# Reviewing an antibody interface with a DUF4347 domain

The target is a DUF4347 domain-containing protein from Pseudomonadota; its sequence here may cover just one domain.

Target: MGTRHIFFVDSRVADYQSLLNSMPADSEWFLLDAHRDGIDQMQATLANYSALDSIQILSHGSPATLYLGTTVLTNINLATYSSQLGSIGSSLTSSGDFLLYGCDVGQGEQGVQFITTLAQLRVYVVSCGTGGGFDVLSER

Starting antibody Fv: VH: QVQLQQPGAELVKPGASVKLSCKASGYTFNRHRMNWVKQRPGQGLEWIGNVNPYNGNTNYNEKFKNKATLTVDTSSSTAYMQLSSLTSDDSAFYYCVRQDGAELAYWGQGTLVTVSA VL: EIVMTQAAPSVPVTPGESVSISCRSSKSLLYSNGNTYLNWFLQRPGQSPQLLIYRASDRFSGVPDRFSGSGSETAFTLRTSRVEAEDVGVYYCMQDLEVPRTFGSGTKLELK

The predicted pose of the binder on its target:
């Protein structure tokens, strides 16, 4: 079996090593350089990958906001990235999961709108409250 | 089972172009990048590039960017490589290779291109 | 681009013996995620290449466990124990750390 899961980690995420220690077999991870556009970095890496079961992205969030390298993804600029997000998703199988992890992202009406808009692009936000953890490696 | 069907041979004249086909079956065509690899006797293997059938995006080896054009036809599950301005250096086997993750996992049987006056 | 070197053009072997095939890269294939992006292929006579090993040491699906890969950074070894007749062919290393993917020149495994 070849590589099935790709994890991208914004280099500013604390404790990411403990999360990566429980990755499935056939997983690879890549750090996003904080000084470069995170979506560009992911797209460049995924140009070498196909038919993945998941792409999982560990980032910081705030209400209606995700931080990926120099990218600050919000309701205002999401349309600008929709083509790149679709290209990233094309590296998945038809049943593969594109997951973004960031706490507090779904807070408020704008947070719900932000998550809903991403879901229409088949990008699913996994959000947690302050201090909450999530098991990014519990997929499938 | 994954199968990649390539014609066995193509005989072409110098200066012409040829379009090599790779018909895929046994999997979801638009979810796997298709790669192309050249093999000349005595020179081993050279990676030419790949195409993402989902959106048509390509990655080329710089060495081949002015020689090869990679395309797909998703309705027929077929990948194509056009080779232009053929010379004797282009005489080789050409493989299509389905990518799995990053891995060059499933290879066609290859097409022998012979460039002869 | 990264140059892959297989210094031995051929290796003779007696059936049932173990054999090692070497490959070197012009640049470290170890990435900061701990993975080493080195692949091994076998091309049997009259056939297309077949993937054996990826990420230096991971066997591809269906590859017998007598094949193993090892090495670090710039120096790599493919080992096969108890060589069988079906193991005859040319073995290629390939790197996929950087575009373009590049192959070694090949090492032919020959039985007596």
């Amino acid at each position: 079996m070849g590589t099935r899961h790709i994890f991208f980690v914004d280099s500013r995420v604390a404790d990411y090593q403990s999360l990566l220690n429980s990755m499935p077999a056939d997983s690879e991870w890549f750090l996003l350089d904080a000084h470069r556009d995170g979506i560009d970095q992911m797209q460049a890496t995924l140009a070498n990958y196909s038919a993945l079961d998941s792409i999982q992205i560990l980032s910081h969030g705030s209400p209606a906001t995700l931080y990926l390298g120099t990218t600050v993804l919000t309701n205002i600029n999401l349309a600008t990235y929709s083509s790149q997000l679709g290209s990233i998703g094309s590296s998945l199988t038809s049943s593969g999961d594109f997951l973004l992890y960031g706490c507090d992202v779904g807070q408020g009406e704008q947070g719900v709108q932000f998550i809903t808009t991403l879901a229409q692009l088949r990008v699913y936000v996994v959000s947690c409250g302050t201090g909450g953890g999530f098991d990014v490696l519990s997929e499938r | 089972q994954v199968q990649l069907q390539q014609p066995g041979a193509e005989l072409v004249k110098p200066g012409a172009s040829v379009k090599l086909s790779c018909k895929a079956s046994g999997y979801t065509f638009n979810r796997h990048r298709m790669n192309w690899v050249k093999q000349r006797p005595g020179q081993g293997l050279e990676w030419i590039g790949n195409v993402n059938p989902y959106n048509g995006n390509t990655n080329y080896n710089e060495k081949f960017k002015n020689k090869a054009t990679l395309t797909v036809d998703t309705s027929s599950s077929t990948a194509y490589m056009q080779l232009s301005s053929l010379t004797s250096d282009d005489s080789a086997f050409y493989y299509c290779v389905r990518q799995d993750g990053a891995e060059l996992a499933y290879w066609g049987q290859g097409t022998l291109v012979t460039v002869s006056a | 681009e990264i140059v892959m070197t297989q210094a031995a053009p051929s290796v003779p072997v007696t059936p049932g013996e173990s054999v090692s095939i070497s490959c070197r890269s012009s640049k470290s294939l170890l990435y900061s995620n701990g993975n080493t992006y080195l692949n091994w292929f076998l091309q049997r006579p009259g056939q297309s290449p077949q993937l054996l090993i990826y990420r230096a040491s991971d066997r591809f699906s269906g590859v017998p466990d007598r094949f193993s890969g090892s090495g670090s950074e710039t120096a790599f070894t493919l080992r096969t124990s108890r060589v069988e007749a079906e193991d005859v062919g040319v073995y290629y290393c390939m790197q996929d750390l950087e575009v373009p993917r590049t192959f070694g020149s090949g090492t032919k495994l020959e039985l007596k």

The site spans the target's N-terminus, the strand at Glu28–Phe30, and two helix-and-loop stretches, Leu46–Asp53 and Ser87–Ser94. Numbering runs sequentially along each chain. All structures and outcomes come from computational prediction, not laboratory measurement. Each round is compared with the parent sequence, the best design so far.

## Round 1: heavy Gly101Phe/light Tyr31Lys

This pair is predicted to bind far more weakly. In the parent, heavy Gly101 (CDR-H3) makes a backbone hydrogen bond with target Ser50, and light Tyr31 (CDR-L1) rests against target Phe30. The variant has no reliable pose to explain the loss, and is dropped.

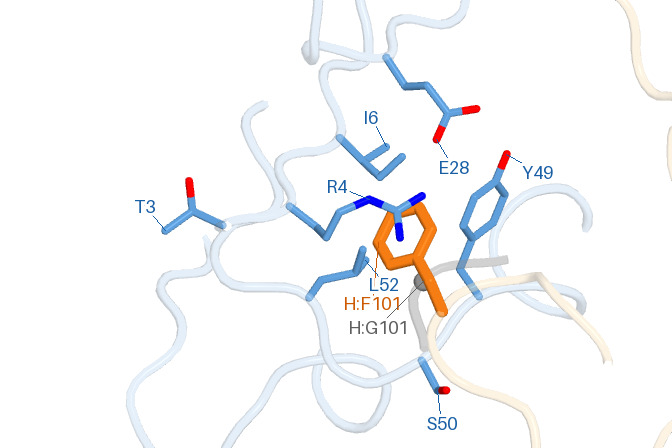
Heavy Gly101Phe near target Thr3, Arg4 and Ser50, with the old side chain gray, the new one orange and target residues blue. The close-ups each come from a single predicted structure, whose polar contacts are dashed; only those that persist from model to model count as bonds in the text.

## Round 2: heavy Arg31Asp/Gly101Phe

Tighter binding is predicted, and both substitutions carry forward. In CDR-H1, Asp31 keeps the backbone bond with target Ala51 and removes a positive charge near target Arg122. Heavy Phe101 retains the target Ser50 bond while covering target Met1–Arg4 and Ala51, which glycine cannot do. The pose shifts, and either reduced repulsion or added packing could contribute.

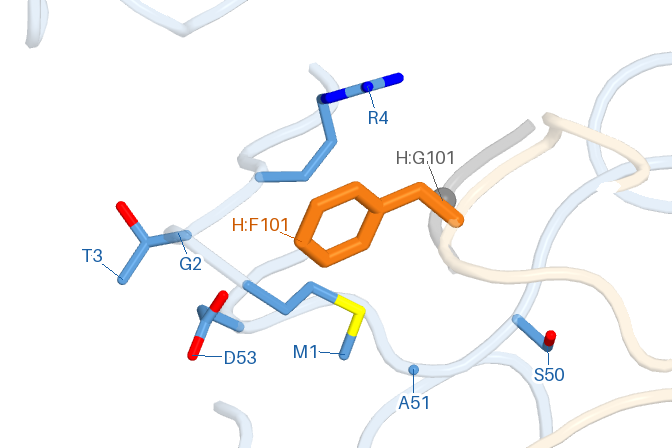
Heavy Gly101Phe beside target Met1–Arg4, Ser50 and Ala51.

## Round 3: light Arg55Leu/Asp96Asn

These substitutions are expected to hurt and are not kept. Leucine in CDR-L2 loses the arginine's salt bridge with target Glu28, while light position 96 (CDR-L3) only grazes target Asn48 either way. Losing the charge pair probably outweighs relieving repulsion from target Arg4.

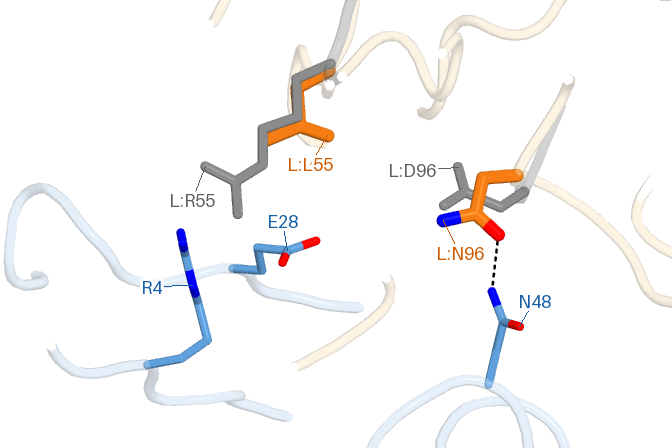
Light Arg55Leu/Asp96Asn with target Arg4, Glu28 and Asn48.

## Round 4: heavy Asp31Phe/Phe101Ile

Predicted binding falls sharply, so the parent stays. The pair replaces both the aspartate against target Thr93 and the ring covering the target's N-terminus. Without a dependable pose, their effects cannot be separated.

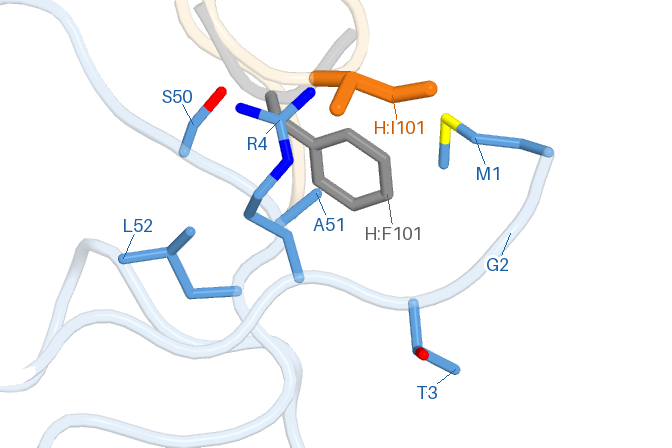
Heavy Phe101Ile, overlaid on the parent's pose, near target Met1–Arg4 and Ala51.

## Round 5: heavy Tyr54Asn/light Tyr31Lys

This variant is predicted to bind more tightly and becomes the parent. Heavy Asn54 (CDR-H2) touches target Ser90 as tyrosine did. Light Lys31 gives up contacts with target Phe30 and Leu31, while heavy Phe101 gains target Leu52. These contacts do not clearly explain the gain. Both substitutions from round 1 are now present, so their effect appears to depend on context.

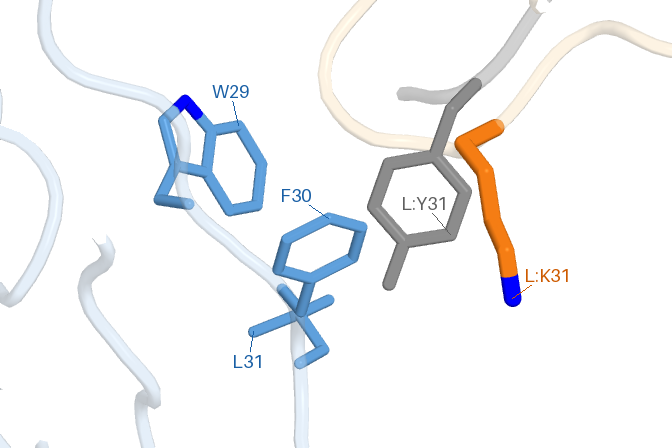
Light Tyr31Lys beside target Trp29, Phe30 and Leu31.

## Round 6: heavy Phe101Gly/Ala102Phe

Moving the ring one position along CDR-H3 is expected to hurt badly, and the parent stands. Heavy Gly101 keeps only the backbone bond with target Ser50. Heavy Phe102 adds target Asn48 to alanine's contact with target Tyr49, apparently a poor exchange for the N-terminal packing.

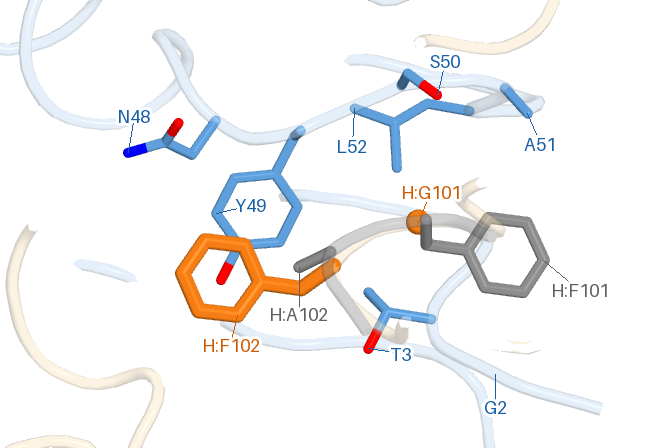
Heavy Phe101Gly/Ala102Phe among target Thr3 and Asn48–Leu52.

## Round 7: heavy Asp31Thr/light Asn35Arg

Much weaker binding is predicted, and neither substitution stays. In the parent, heavy Asp31 hydrogen-bonds to the target Ser94 backbone, and light Asn35 (CDR-L1) only brushes target Glu28. The variant's pose is too uncertain to reveal a cause.

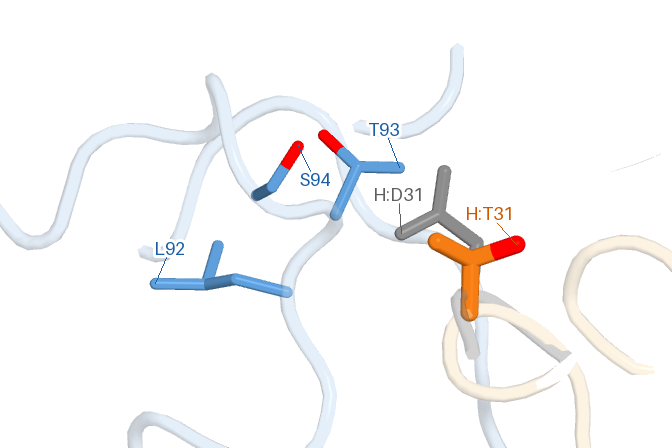
Heavy Asp31Thr near target Leu92, Thr93 and Ser94.

## Round 8: heavy Phe101Val/light Tyr37Asn

The pair is predicted to bind more weakly and is set aside. Heavy Val101 touches target Thr3, Tyr49 and Leu52 but no longer Met1, Gly2, Arg4 or Ala51. Light Asn37 (CDR-L1) loses tyrosine's hydrogen bond to target Glu28 and its contact with Phe30. A new salt bridge from light Lys31 to target Glu28 apparently cannot compensate.

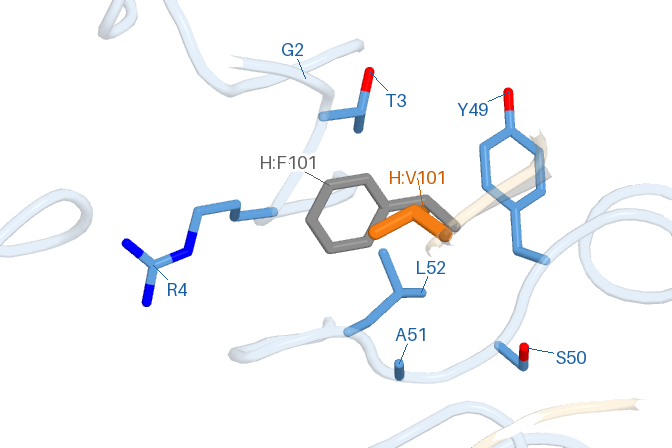
Heavy Phe101Val near target Thr3, Tyr49 and Leu52.

## Round 9: heavy Asn57Asp/light Arg101Lys

Though modest chemically, these changes are expected to hurt considerably and are discarded. Heavy Asp57 (CDR-H2) gains a hydrogen bond to target Ser87. Light Lys101 (CDR-L3) still bonds to target Asn48 but loses arginine's packing and bond to its backbone. Arginine's broad, multi-donor tip may matter here, although the new acid could also be responsible.

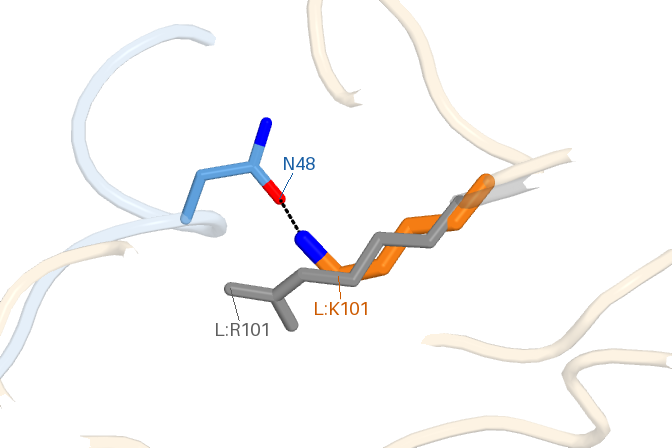
Light Arg101Lys beside target Asn48.

## Round 10: heavy Phe101Leu/Ala102Phe

The model predicts far weaker binding, leaving the parent in place. No trustworthy pose emerges. As in round 6, heavy position 101 loses its ring while the small alanine against target Tyr49 gains one; either could be costly.

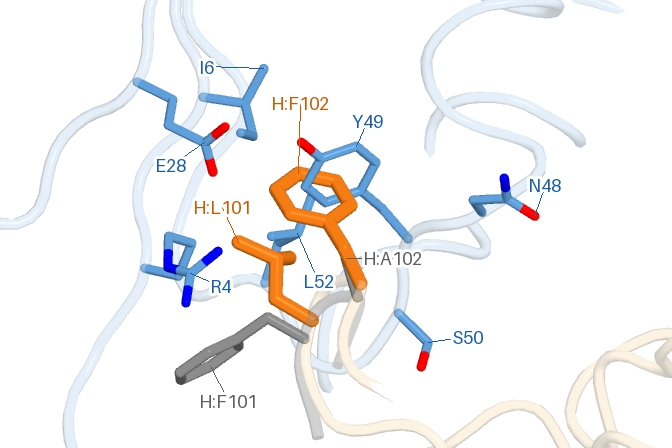
Heavy Phe101Leu/Ala102Phe, overlaid on the parent's pose, near target Arg4, Tyr49 and Ser50.

## Round 11: heavy Phe101Gln/light Asn35Gly

This variant is predicted to bind much more weakly and is dropped. Heavy Gln101 keeps the target Ser50 bond but packs only against Thr3 and Leu52, and heavy Glu103 loses its salt bridge with target Arg4. Light Asn35 had little contact to lose, making the missing ring the likelier cause.

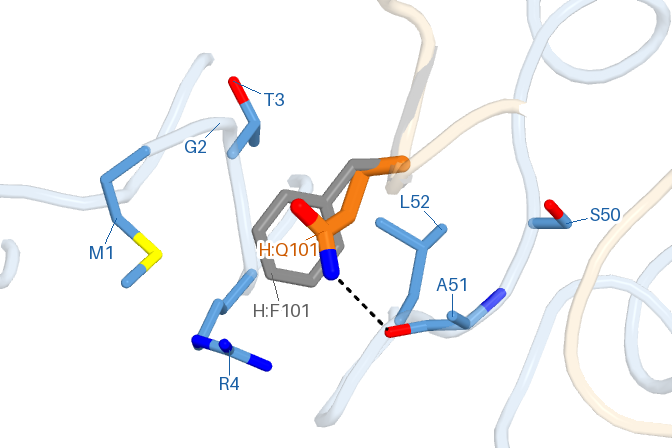
Heavy Phe101Gln near target Thr3, Ser50 and Leu52.

## Round 12: light Arg55Lys/Pro100Gln

Both substitutions are adopted, as together they are expected to help. Light Lys55 forms a salt bridge with target Glu28, which the parent's arginine no longer makes. Light position 100 (CDR-L3) has no lasting target contact either way, but removing proline may relax the loop: nearby light Asp96 gains a backbone bond to target Asn48.

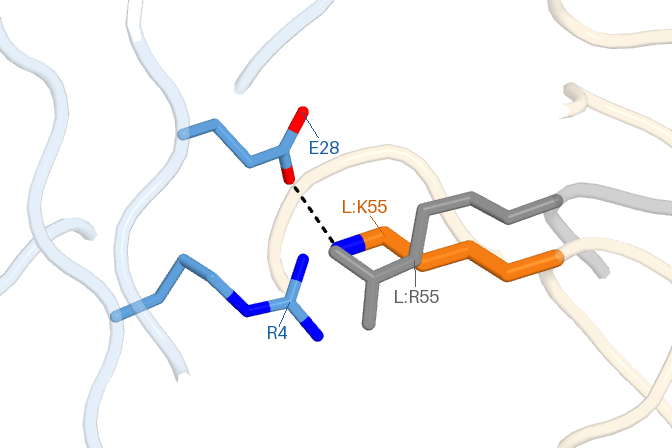
Light Arg55Lys with target Arg4 and Glu28.

## Round 13: heavy Asp31Tyr/light Val99Ile

A large loss in binding is predicted, so the parent remains. Heavy Tyr31 adds contacts with target Ser94 but loses the backbone bond to Ser50, and neighboring heavy His32 and Arg33 lose packing. Light Ile99 (CDR-L3) keeps target Asn48 but loses Ala47. The bulky tyrosine may unsettle CDR-H1.

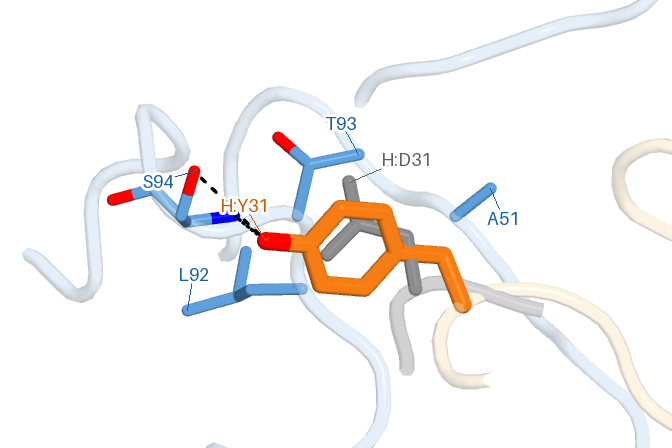
Heavy Asp31Tyr beside target Ala51, Thr93 and Ser94.

## Round 14: heavy Asn52Thr/Asp100His

These substitutions are expected to hurt markedly and are not retained. Heavy Asn52 (CDR-H2) bonds to both the backbone and side chain of target Ser90; threonine hardly reaches it, and heavy Asn54 and Asn55 lose hold too. Heavy position 100 (CDR-H3) makes little contact either way, pointing to the Ser90 network as the probable cause.

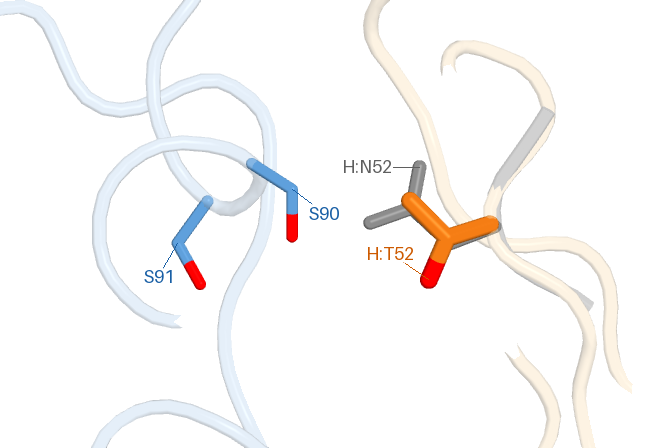
Heavy Asn52Thr near target Ser90 and Ser91.

## Round 15: heavy Phe101Trp/light Asp96Tyr

Predicted binding is essentially unchanged, so the parent stays. Heavy Trp101 covers target Met1–Arg4 and keeps the Ser50 bond, suggesting another aromatic can serve here. Light Tyr96 preserves the bond to target Asn48, which uses the antibody's backbone.

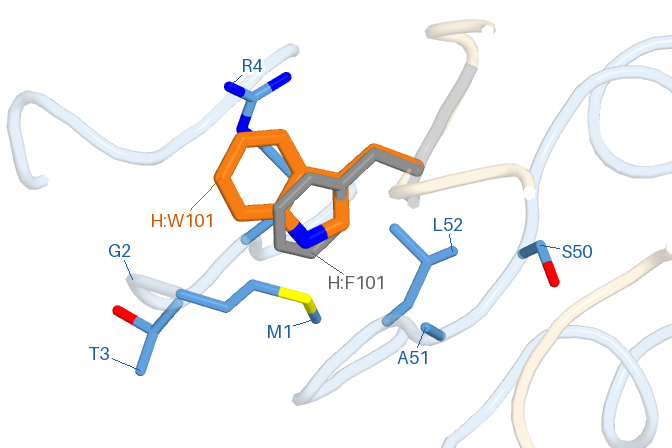
Heavy Phe101Trp against target Met1–Arg4 and Ser50.

## Round 16: light Lys31Leu/Ser32Phe

This CDR-L1 pair is expected to make little difference and is not adopted. Light Leu31 rests against target Phe30, as lysine does in the current parent, and light Phe32 packs against target Trp29, which serine only skimmed. Extra hydrophobic contact here brings no evident benefit.

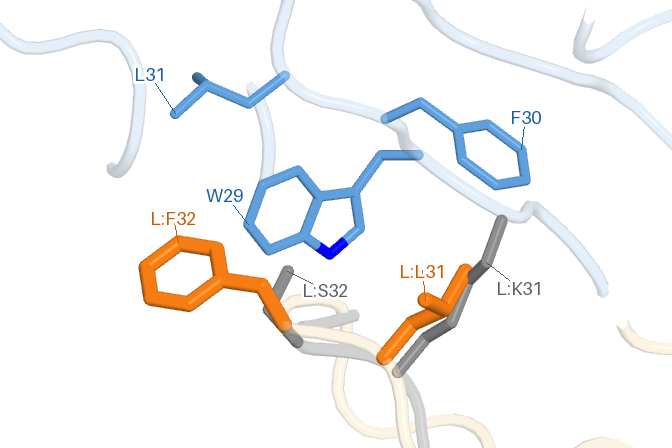
Light Lys31Leu/Ser32Phe beside target Trp29 and Phe30.

## Round 17: light Lys55Arg/Val99Ile

The prediction is about level with the parent, which is kept. Light Arg55 loses the target Glu28 salt bridge, while light Asn35 gains a hydrogen bond there. Light Ile99 keeps valine's contacts with target Ala47 and Asn48. This suggests lysine alone does not explain round 12, and that heavy Asp31Tyr was the main liability in round 13.

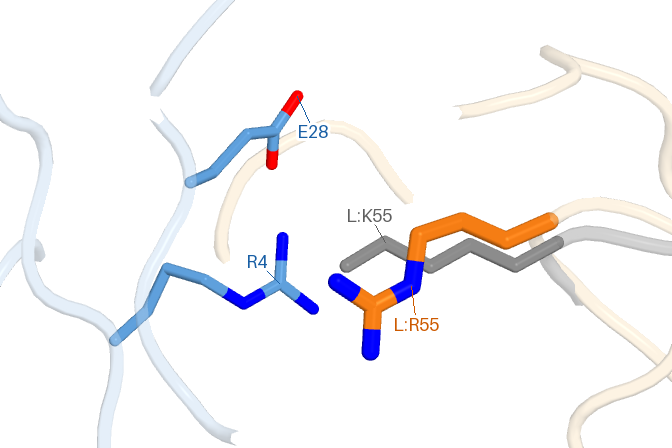
Light Lys55Arg with target Arg4 and Glu28.

## The resulting design

The best design comes from round 12 and carries heavy Arg31Asp/Tyr54Asn/Gly101Phe and light Tyr31Lys/Arg55Lys/Pro100Gln. It is predicted to bind far more tightly than the start, with a confidently modelled interface.

Final Fv: VH: QVQLQQPGAELVKPGASVKLSCKASGYTFNDHRMNWVKQRPGQGLEWIGNVNPNNGNTNYNEKFKNKATLTVDTSSSTAYMQLSSLTSDDSAFYYCVRQDFAELAYWGQGTLVTVSA VL: EIVMTQAAPSVPVTPGESVSISCRSSKSLLKSNGNTYLNWFLQRPGQSPQLLIYKASDRFSGVPDRFSGSGSETAFTLRTSRVEAEDVGVYYCMQDLEVQRTFGSGTKLELK

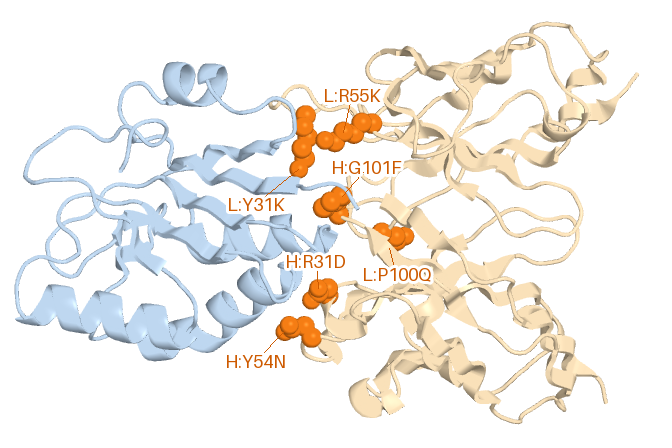
The final complex, with the target pale blue, the binder pale orange and side chains differing from the start as orange spheres.

## What this target wants

Every round pairs two substitutions, so single-position preferences are inferences. The predictions favor an aromatic, phenylalanine or tryptophan, at heavy 101, covering target Thr3 and Arg4 while its backbone bonds with Ser50. They favor aspartate at heavy 31, beside target Thr93 and Ser94, and asparagine at heavy 52 for target Ser90. Heavy Arg33, never varied, holds the backbone of target Leu46 and Tyr49.

On the light chain, they favor arginine at 101 for target Asn48, with tyrosine at 37 and lysine or arginine at 55 near target Glu28. Light Gln100 is worth keeping, while light 31, 32, 96 and 99 appear more tolerant.

The predictions argue against non-aromatic residues at heavy 101, aromatic bulk at heavy 31 or 102, and removing the light chain's polar partners for target Glu28.